User: How can a small protein grip a site made of an exposed strand edge beside a largely nonpolar helix face with a few acidic residues? The target is an NmrA family NAD(P)-binding protein from Micromonosporaceae, and the binder is a 74-residue minibinder.

Target: MVRSGGFAHWAVLKPSTFMENLVGWSYLFGDWSSGTIITGFAADTRLPWIAVDDIGEAAATAFTNPGRLDGLDVELAGDLLTMTEIAAILSEVTGRAVTAPVLTPQQAVERGLLPAMVNAVEQINENGSPARPEMTRALGLPTTDFRTWARRTFS

Starting binder: MPPFFGFRIEIRLEWDDKDKNKYRVKVTIKDGDKEISIEVTEKDSDDKDKKYKSFKKDVAELLYGLADLFLLLL

Predicted complex (target, then binder):
């Protein structure tokens, strides 16, 4: 590792899909206030999810406990779920019917997915996203599962 | 609340345990050949709880700012 800028220590946080993309409008999930989440993720695409507060916790850990994360690439996820599972949890938590129909990225664009998002969605469908909650927990970092986050956020 | 891009984001944290008033947070979005980064260097405090809250706030503010910049580049 080449140190630059006069800093002796570093860590790289690699968050997964932010749970907060489901609050209001987002590029990946639109505005699902009608009860339908338009995505383009395949039925078997399992996305890792991270709460933004847990990203902050990891950063705070790096700065306040030197040596804990020094020199590490840190994968951050609190849950691993398909969009069908996401919709089911949101239905339970909100008491509303929420669905995430299984659409190709092109079908999703026809229903409002921004065309600029297609490459990201296709890459995830093809290659997955690497973060797993066990990677985060193995570093002694807290994780929040999606159901817990959703109950705090939407109740 | 602004949208977040959870994919292709890296948050680089840099610090020096001998100069505790000095750290850097760099948030990078990478899309093919394009890279957009925002960074802050901030003086921290002796109070661990204030330090923790400040870092959480700094990360959130960088992510919101980076989303705005990414919109300009789409």

Advisor: A strand edge offers backbone hydrogen bonds, while nonpolar surface calls for close-fitting side chains. The starting binder pairs its first strand with the target's His9 to Leu13 stretch and lays its helix against the target's Ala60 and Phe63. All structures and binding effects here are computed, not measured.

User: What does the first trial, Asp19Glu/Tyr52Phe in the binder, do?

Advisor: Predicted affinity is about the same, so the start remains the current lead. Loop position 19 makes no lasting contact either way. In the helix, Phe52 gives up tyrosine's hydrogen bond to the target's Glu57 but still rests against Glu57 and Ala60, suggesting the hydroxyl is dispensable.

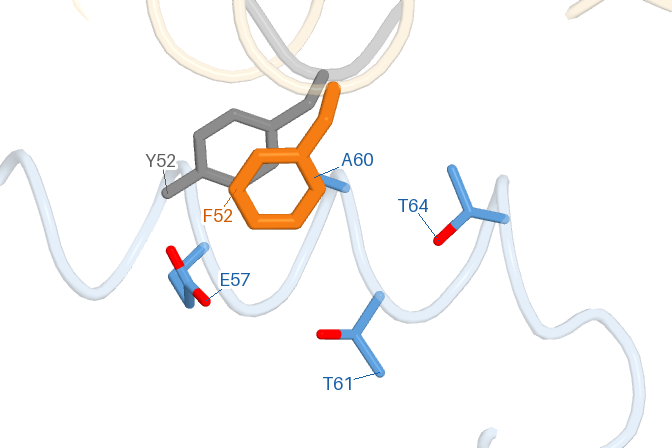
Tyr52Phe near the target's Glu57 and Ala60, with the old side chain gray, the new one orange and target residues blue. Each close-up shows one of several predicted models, with close polar atoms joined by dashes; only those that persist from model to model count as bonds in the text.

User: And Ala60Ile?

Advisor: It ranks better and becomes the current lead. The binder's helical alanine made no steady contact, whereas isoleucine reaches the target's Val52 and Gly56. Glycine leaves room on a helix surface, which the larger nonpolar side chain probably fills.

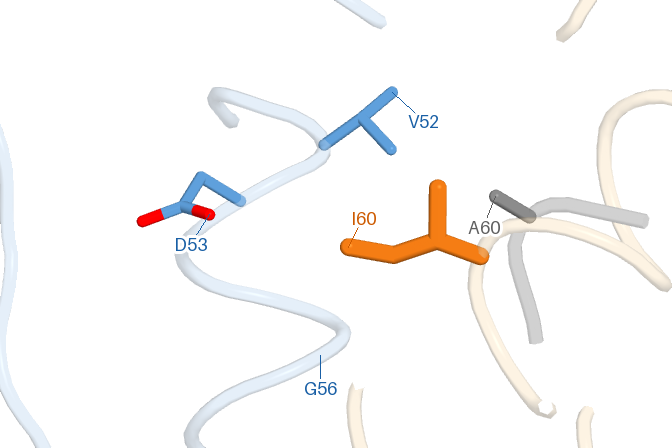
Ala60Ile with the target's Val52, Asp53 and Gly56.

User: What about Phe7Gly/Tyr52Phe?

Advisor: This is a predicted gain, and both mutations carry forward. Loop residue 7 leaves the target's Ala120 and Ile124 and just grazes Pro15, while binder Phe5 and Phe70 pick up the target's Ile124 and Met117. Phe52 again keeps its packing without the hydrogen bond. Glycine may let the loop resettle, but neither mutation is tested alone.

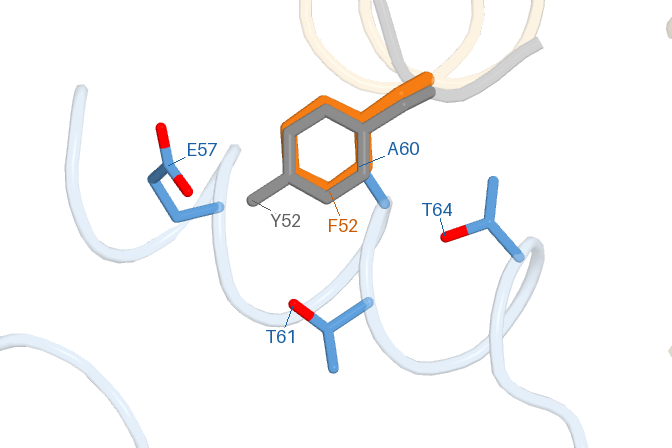
Tyr52Phe with the target's Glu57, Ala60, Thr61 and Thr64.

User: How does Arg12Gln/Leu63Ala fare?

Advisor: Predicted affinity falls sharply. Arg12, in the paired strand, lay against the target's Trp10; glutamine only skims Ala11 and Val12. In the helix, alanine loses leucine's hold on the target's Phe18 and Ile55. Either loss of packing could be responsible.

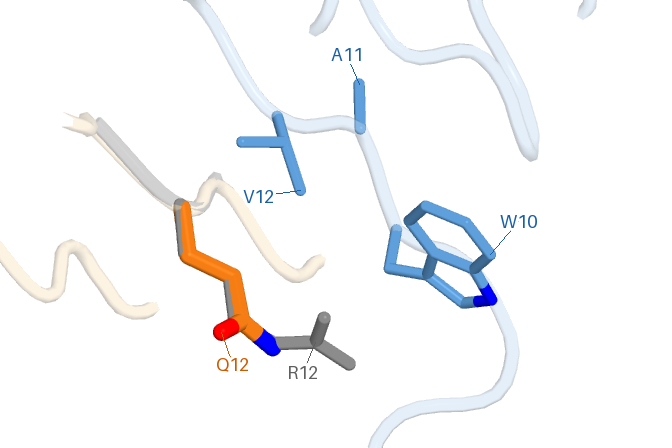
Arg12Gln with the target's Trp10, Ala11 and Val12.

User: And Asp19Trp?

Advisor: The ranking hardly moves, and the current lead stays. Like aspartate, tryptophan finds no stable partner from this loop, so its nonpolar surface apparently goes unused.

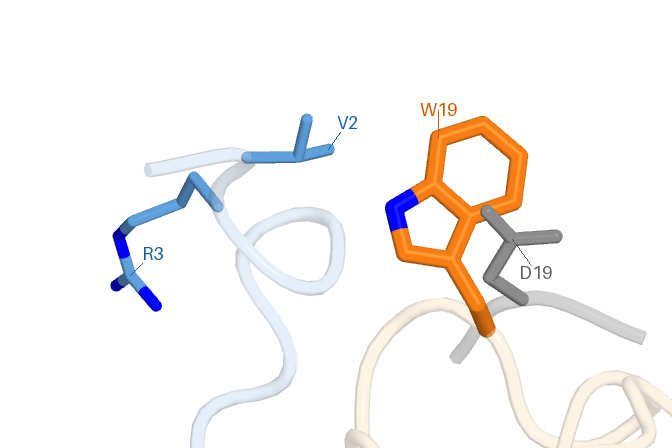
Asp19Trp with the target's Val2 and Arg3.

User: What comes of Phe5Leu/Lys48Tyr?

Advisor: Predicted affinity is essentially unchanged, so neither is kept. Loop residue 5 trades the target's Thr17 for Phe41 and Ala120, and helical Tyr48 adds hydrogen bonds to the target's Thr64 and Asn65. Binder Phe70 leaves the target's Met117, and the new contacts bring no net benefit.

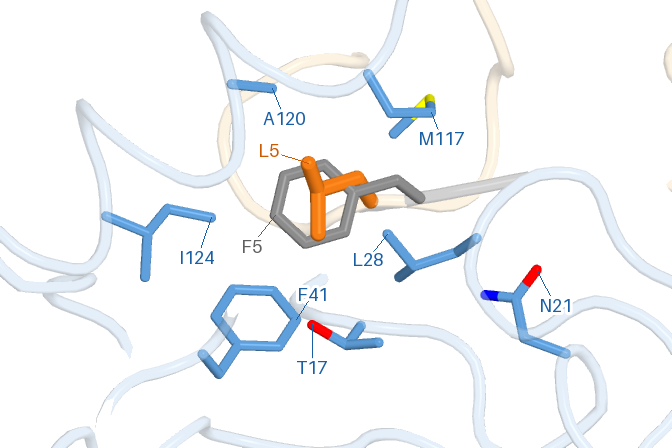
Phe5Leu with the target's Leu28, Phe41, Ala120 and Ile124.

User: And Asp16Glu/Lys56Ser?

Advisor: The pair ranks worse. In the loop, the longer Glu16 gains a salt bridge to the target's Arg3 and a hydrogen bond to the Ala8 backbone. Serine, however, loses Lys56's salt bridges to the target's Asp53 and Glu57. Removing a positive charge from that acidic patch plausibly outweighs the additions.

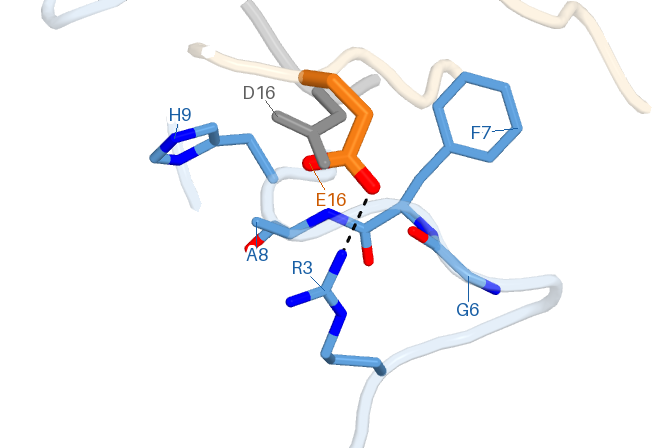
Asp16Glu with the target's Arg3, Phe7 and Ala8.

User: What happens with Leu13Met/Phe52Ile?

Advisor: The result is a predicted loss. Met13 keeps the strand pairing but exchanges the target's Phe63 for Ala62. Ile52 retains only the target's Thr64, letting go of Glu57 and Ala60. A broad ring may cover this helix face better, though the two effects cannot be separated.

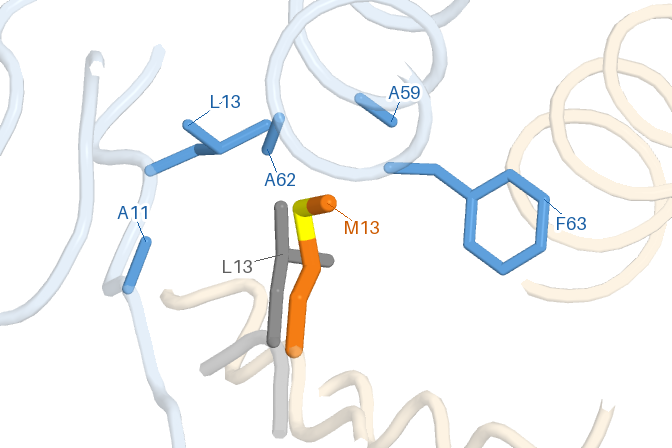
Leu13Met with the target's Ala59, Ala62 and Phe63.

User: What about Phe4Ser/Arg8Phe/Leu13Ile/Trp15Leu?

Advisor: Predicted affinity rises, and all four enter the current lead. Loop position 4 remains marginal, while Phe8 adds the target's Met117 to arginine's contact with Ala120. Ile13 and Leu15 preserve the backbone pairing and both meet the target's Phe63, although leucine covers less than tryptophan did. Binder Arg12 shifts from the target's Trp10 to Val12. Phenylalanine suits a nonpolar patch and isoleucine favors strands, but no single mutation can take the credit.

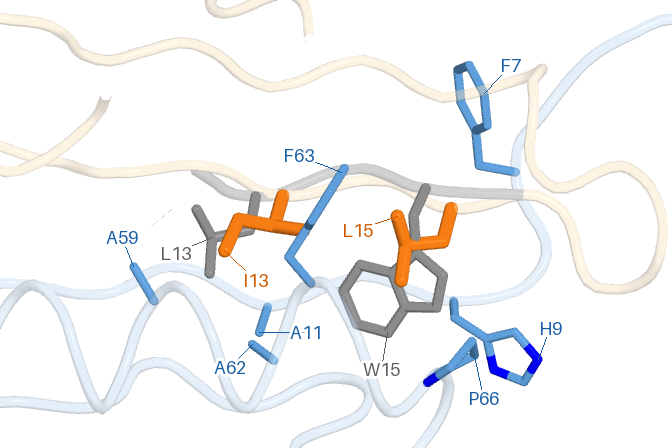
Trp15Leu and Leu13Ile with the target's Ala11, Ala59, Phe63 and Pro66.

User: And Arg12Asp/Arg24Lys?

Advisor: That ranks far worse. Asp12 scarcely reaches the target's Val12, where arginine packed, and Lys24, on the second strand, loses the target's Phe7. Both arginines may serve as packing surfaces.

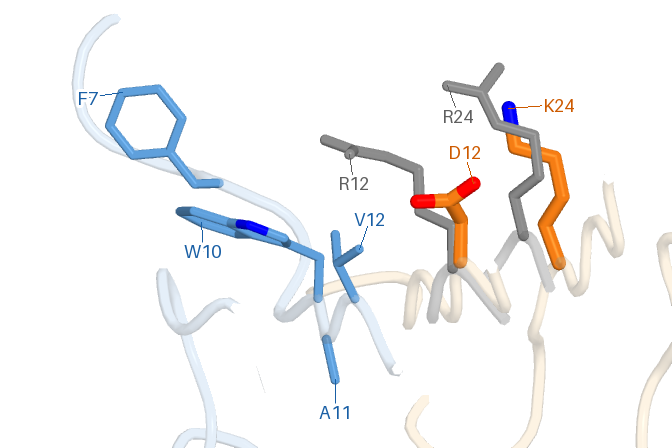
Arg12Asp and Arg24Lys with the target's Phe7, Trp10 and Val12.

User: How about Phe5Gly/Arg12Phe/Leu15Val/Phe52Thr?

Advisor: The predicted loss is large. Position 5 stays peripheral, Val15 keeps leucine's partners, and Phe12 touches the target's Met1 and Trp10 as well as Val12. Thr52 loses the target's Glu57, Ala60 and Thr61, echoing Ile52. That missing ring is a suspect, though any of the four could contribute.

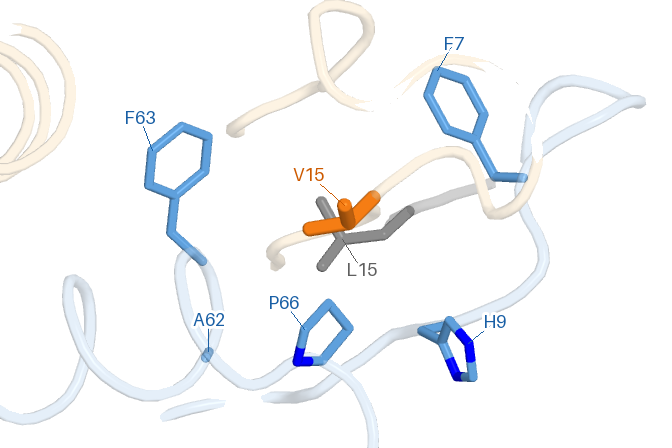
Leu15Val with the target's His9, Phe63 and Pro66.

User: What does Gly6Ile/Gly7Leu/Phe55Trp/Leu71Tyr do?

Advisor: Predicted affinity is much lower, and the binder shifts on the target. Neither enlarged loop residue finds a firm contact. In the helix, Trp55 loses the target's Ala59, while Tyr71 meets Tyr27 as leucine did. The added bulk may disturb the fit, but the culprit is unclear.

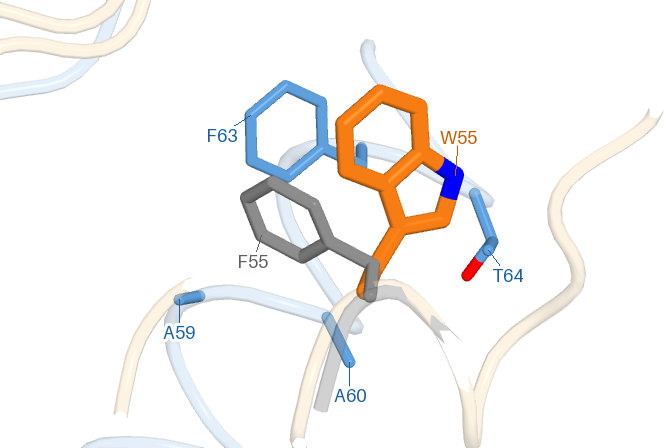
Phe55Trp with the target's Ala59, Ala60 and Phe63.

User: And Arg12Asp alone?

Advisor: It ranks far worse, so this mutation suffices for a large loss. Packing on the target's Val12 fades, and binder Val25, Tyr64 and Leu74 lose contacts too. Arginine's long side chain may steady the strand pairing, which short, acidic aspartate would do poorly, though the local contacts only partly explain so large an effect.

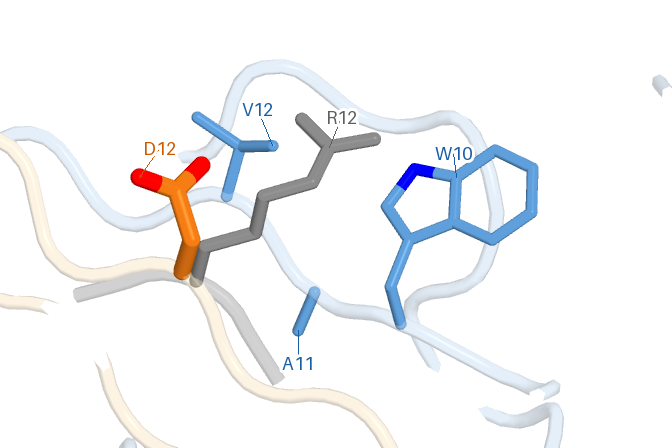
Arg12Asp with the target's Trp10, Ala11 and Val12.

User: What about Asp17Leu/Lys50Glu?

Advisor: Predicted affinity falls steeply. Leucine cannot keep the loop salt bridge from Asp17 to the target's Arg3, and it only brushes Ala8. Helix position 50 has no steady contact before or after, so the lost bridge is the likelier cause, though the charge reversal could act indirectly.

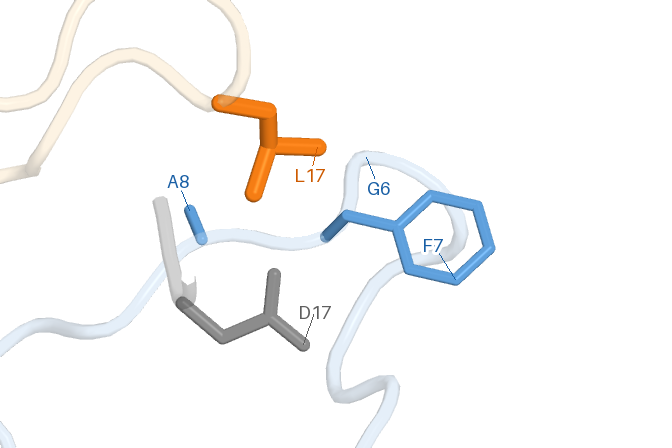
Asp17Leu with the target's Gly6, Phe7 and Ala8, the old binder overlaid on the new pose.

User: And Glu14Asn/Asp17Leu?

Advisor: This is a large predicted loss. The bridge to the target's Arg3 again disappears. In the strand, the shorter Asn14 keeps the target's Phe7 but loses Trp10, and binder Leu15 loses its backbone bond to the target's Ala8. This end of the pairing appears to loosen.

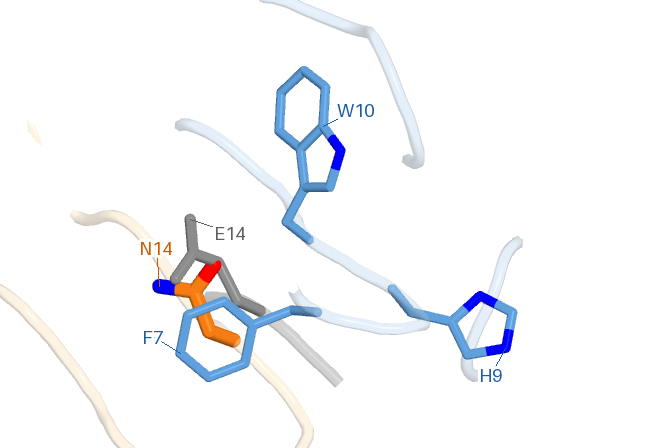
Glu14Asn with the target's Phe7, His9 and Trp10.

User: How does Glu14Asn/Asp16Thr fare?

Advisor: It ranks far worse. Asn14 again misses the target's Trp10, although Thr16 settles against Phe7, which aspartate only grazed. With Asp17 retained, suspicion falls on Glu14Asn, but it is never tested alone.

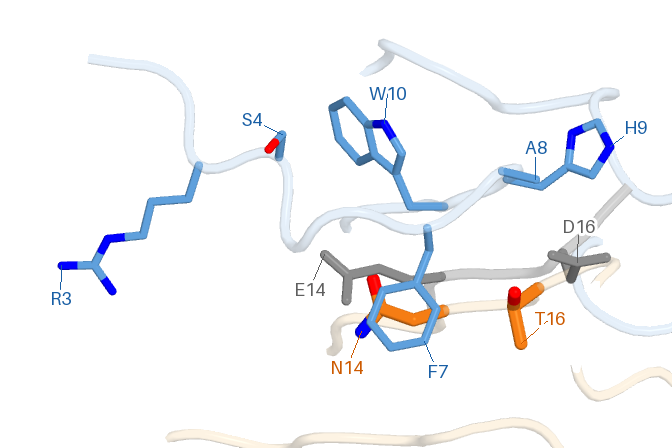
Glu14Asn and Asp16Thr with the target's Phe7, His9 and Trp10.

User: Which design is best overall, and what does this target want?

Advisor: The best carries Phe4Ser/Phe7Gly/Arg8Phe/Leu13Ile/Trp15Leu/Tyr52Phe/Ala60Ile. It ranks far better than the start, with a confidently predicted interface.

Final binder: MPPSFGGFIEIRIELDDKDKNKYRVKVTIKDGDKEISIEVTEKDSDDKDKKFKSFKKDVIELLYGLADLFLLLL

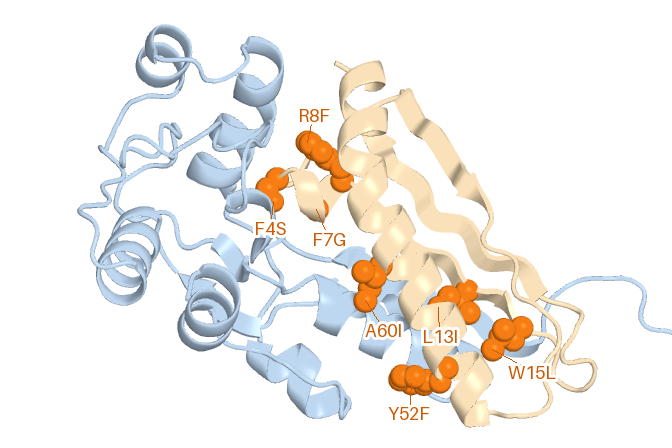
The final complex, target pale blue and binder pale orange, with side chains that differ from the start as orange spheres.

The predictions favor a strand paired through binder residues 11, 13 and 15, with nonpolar side chains at 13 and 15 against the target's Phe63. On the binder's helix, they favor aromatic rings at 52 and 55 over the target's Ala60, isoleucine at 60 against Val52 and Gly56, and leucine at 63 against Phe18 and Ile55. Binder Phe8 and Phe70 cover the target's Met117.

Among charged binder residues, the evidence is clearest for keeping Arg12 rather than aspartate. Combined mutations also support Glu14 along the target's Trp10, Asp17 opposite Arg3, and Lys56 opposite Asp53 and Glu57. The predictions discourage shrinking these side chains, removing the ring at 52, or adding bulk together at 6, 7, 55 and 71, while changes at position 19 offer no apparent benefit.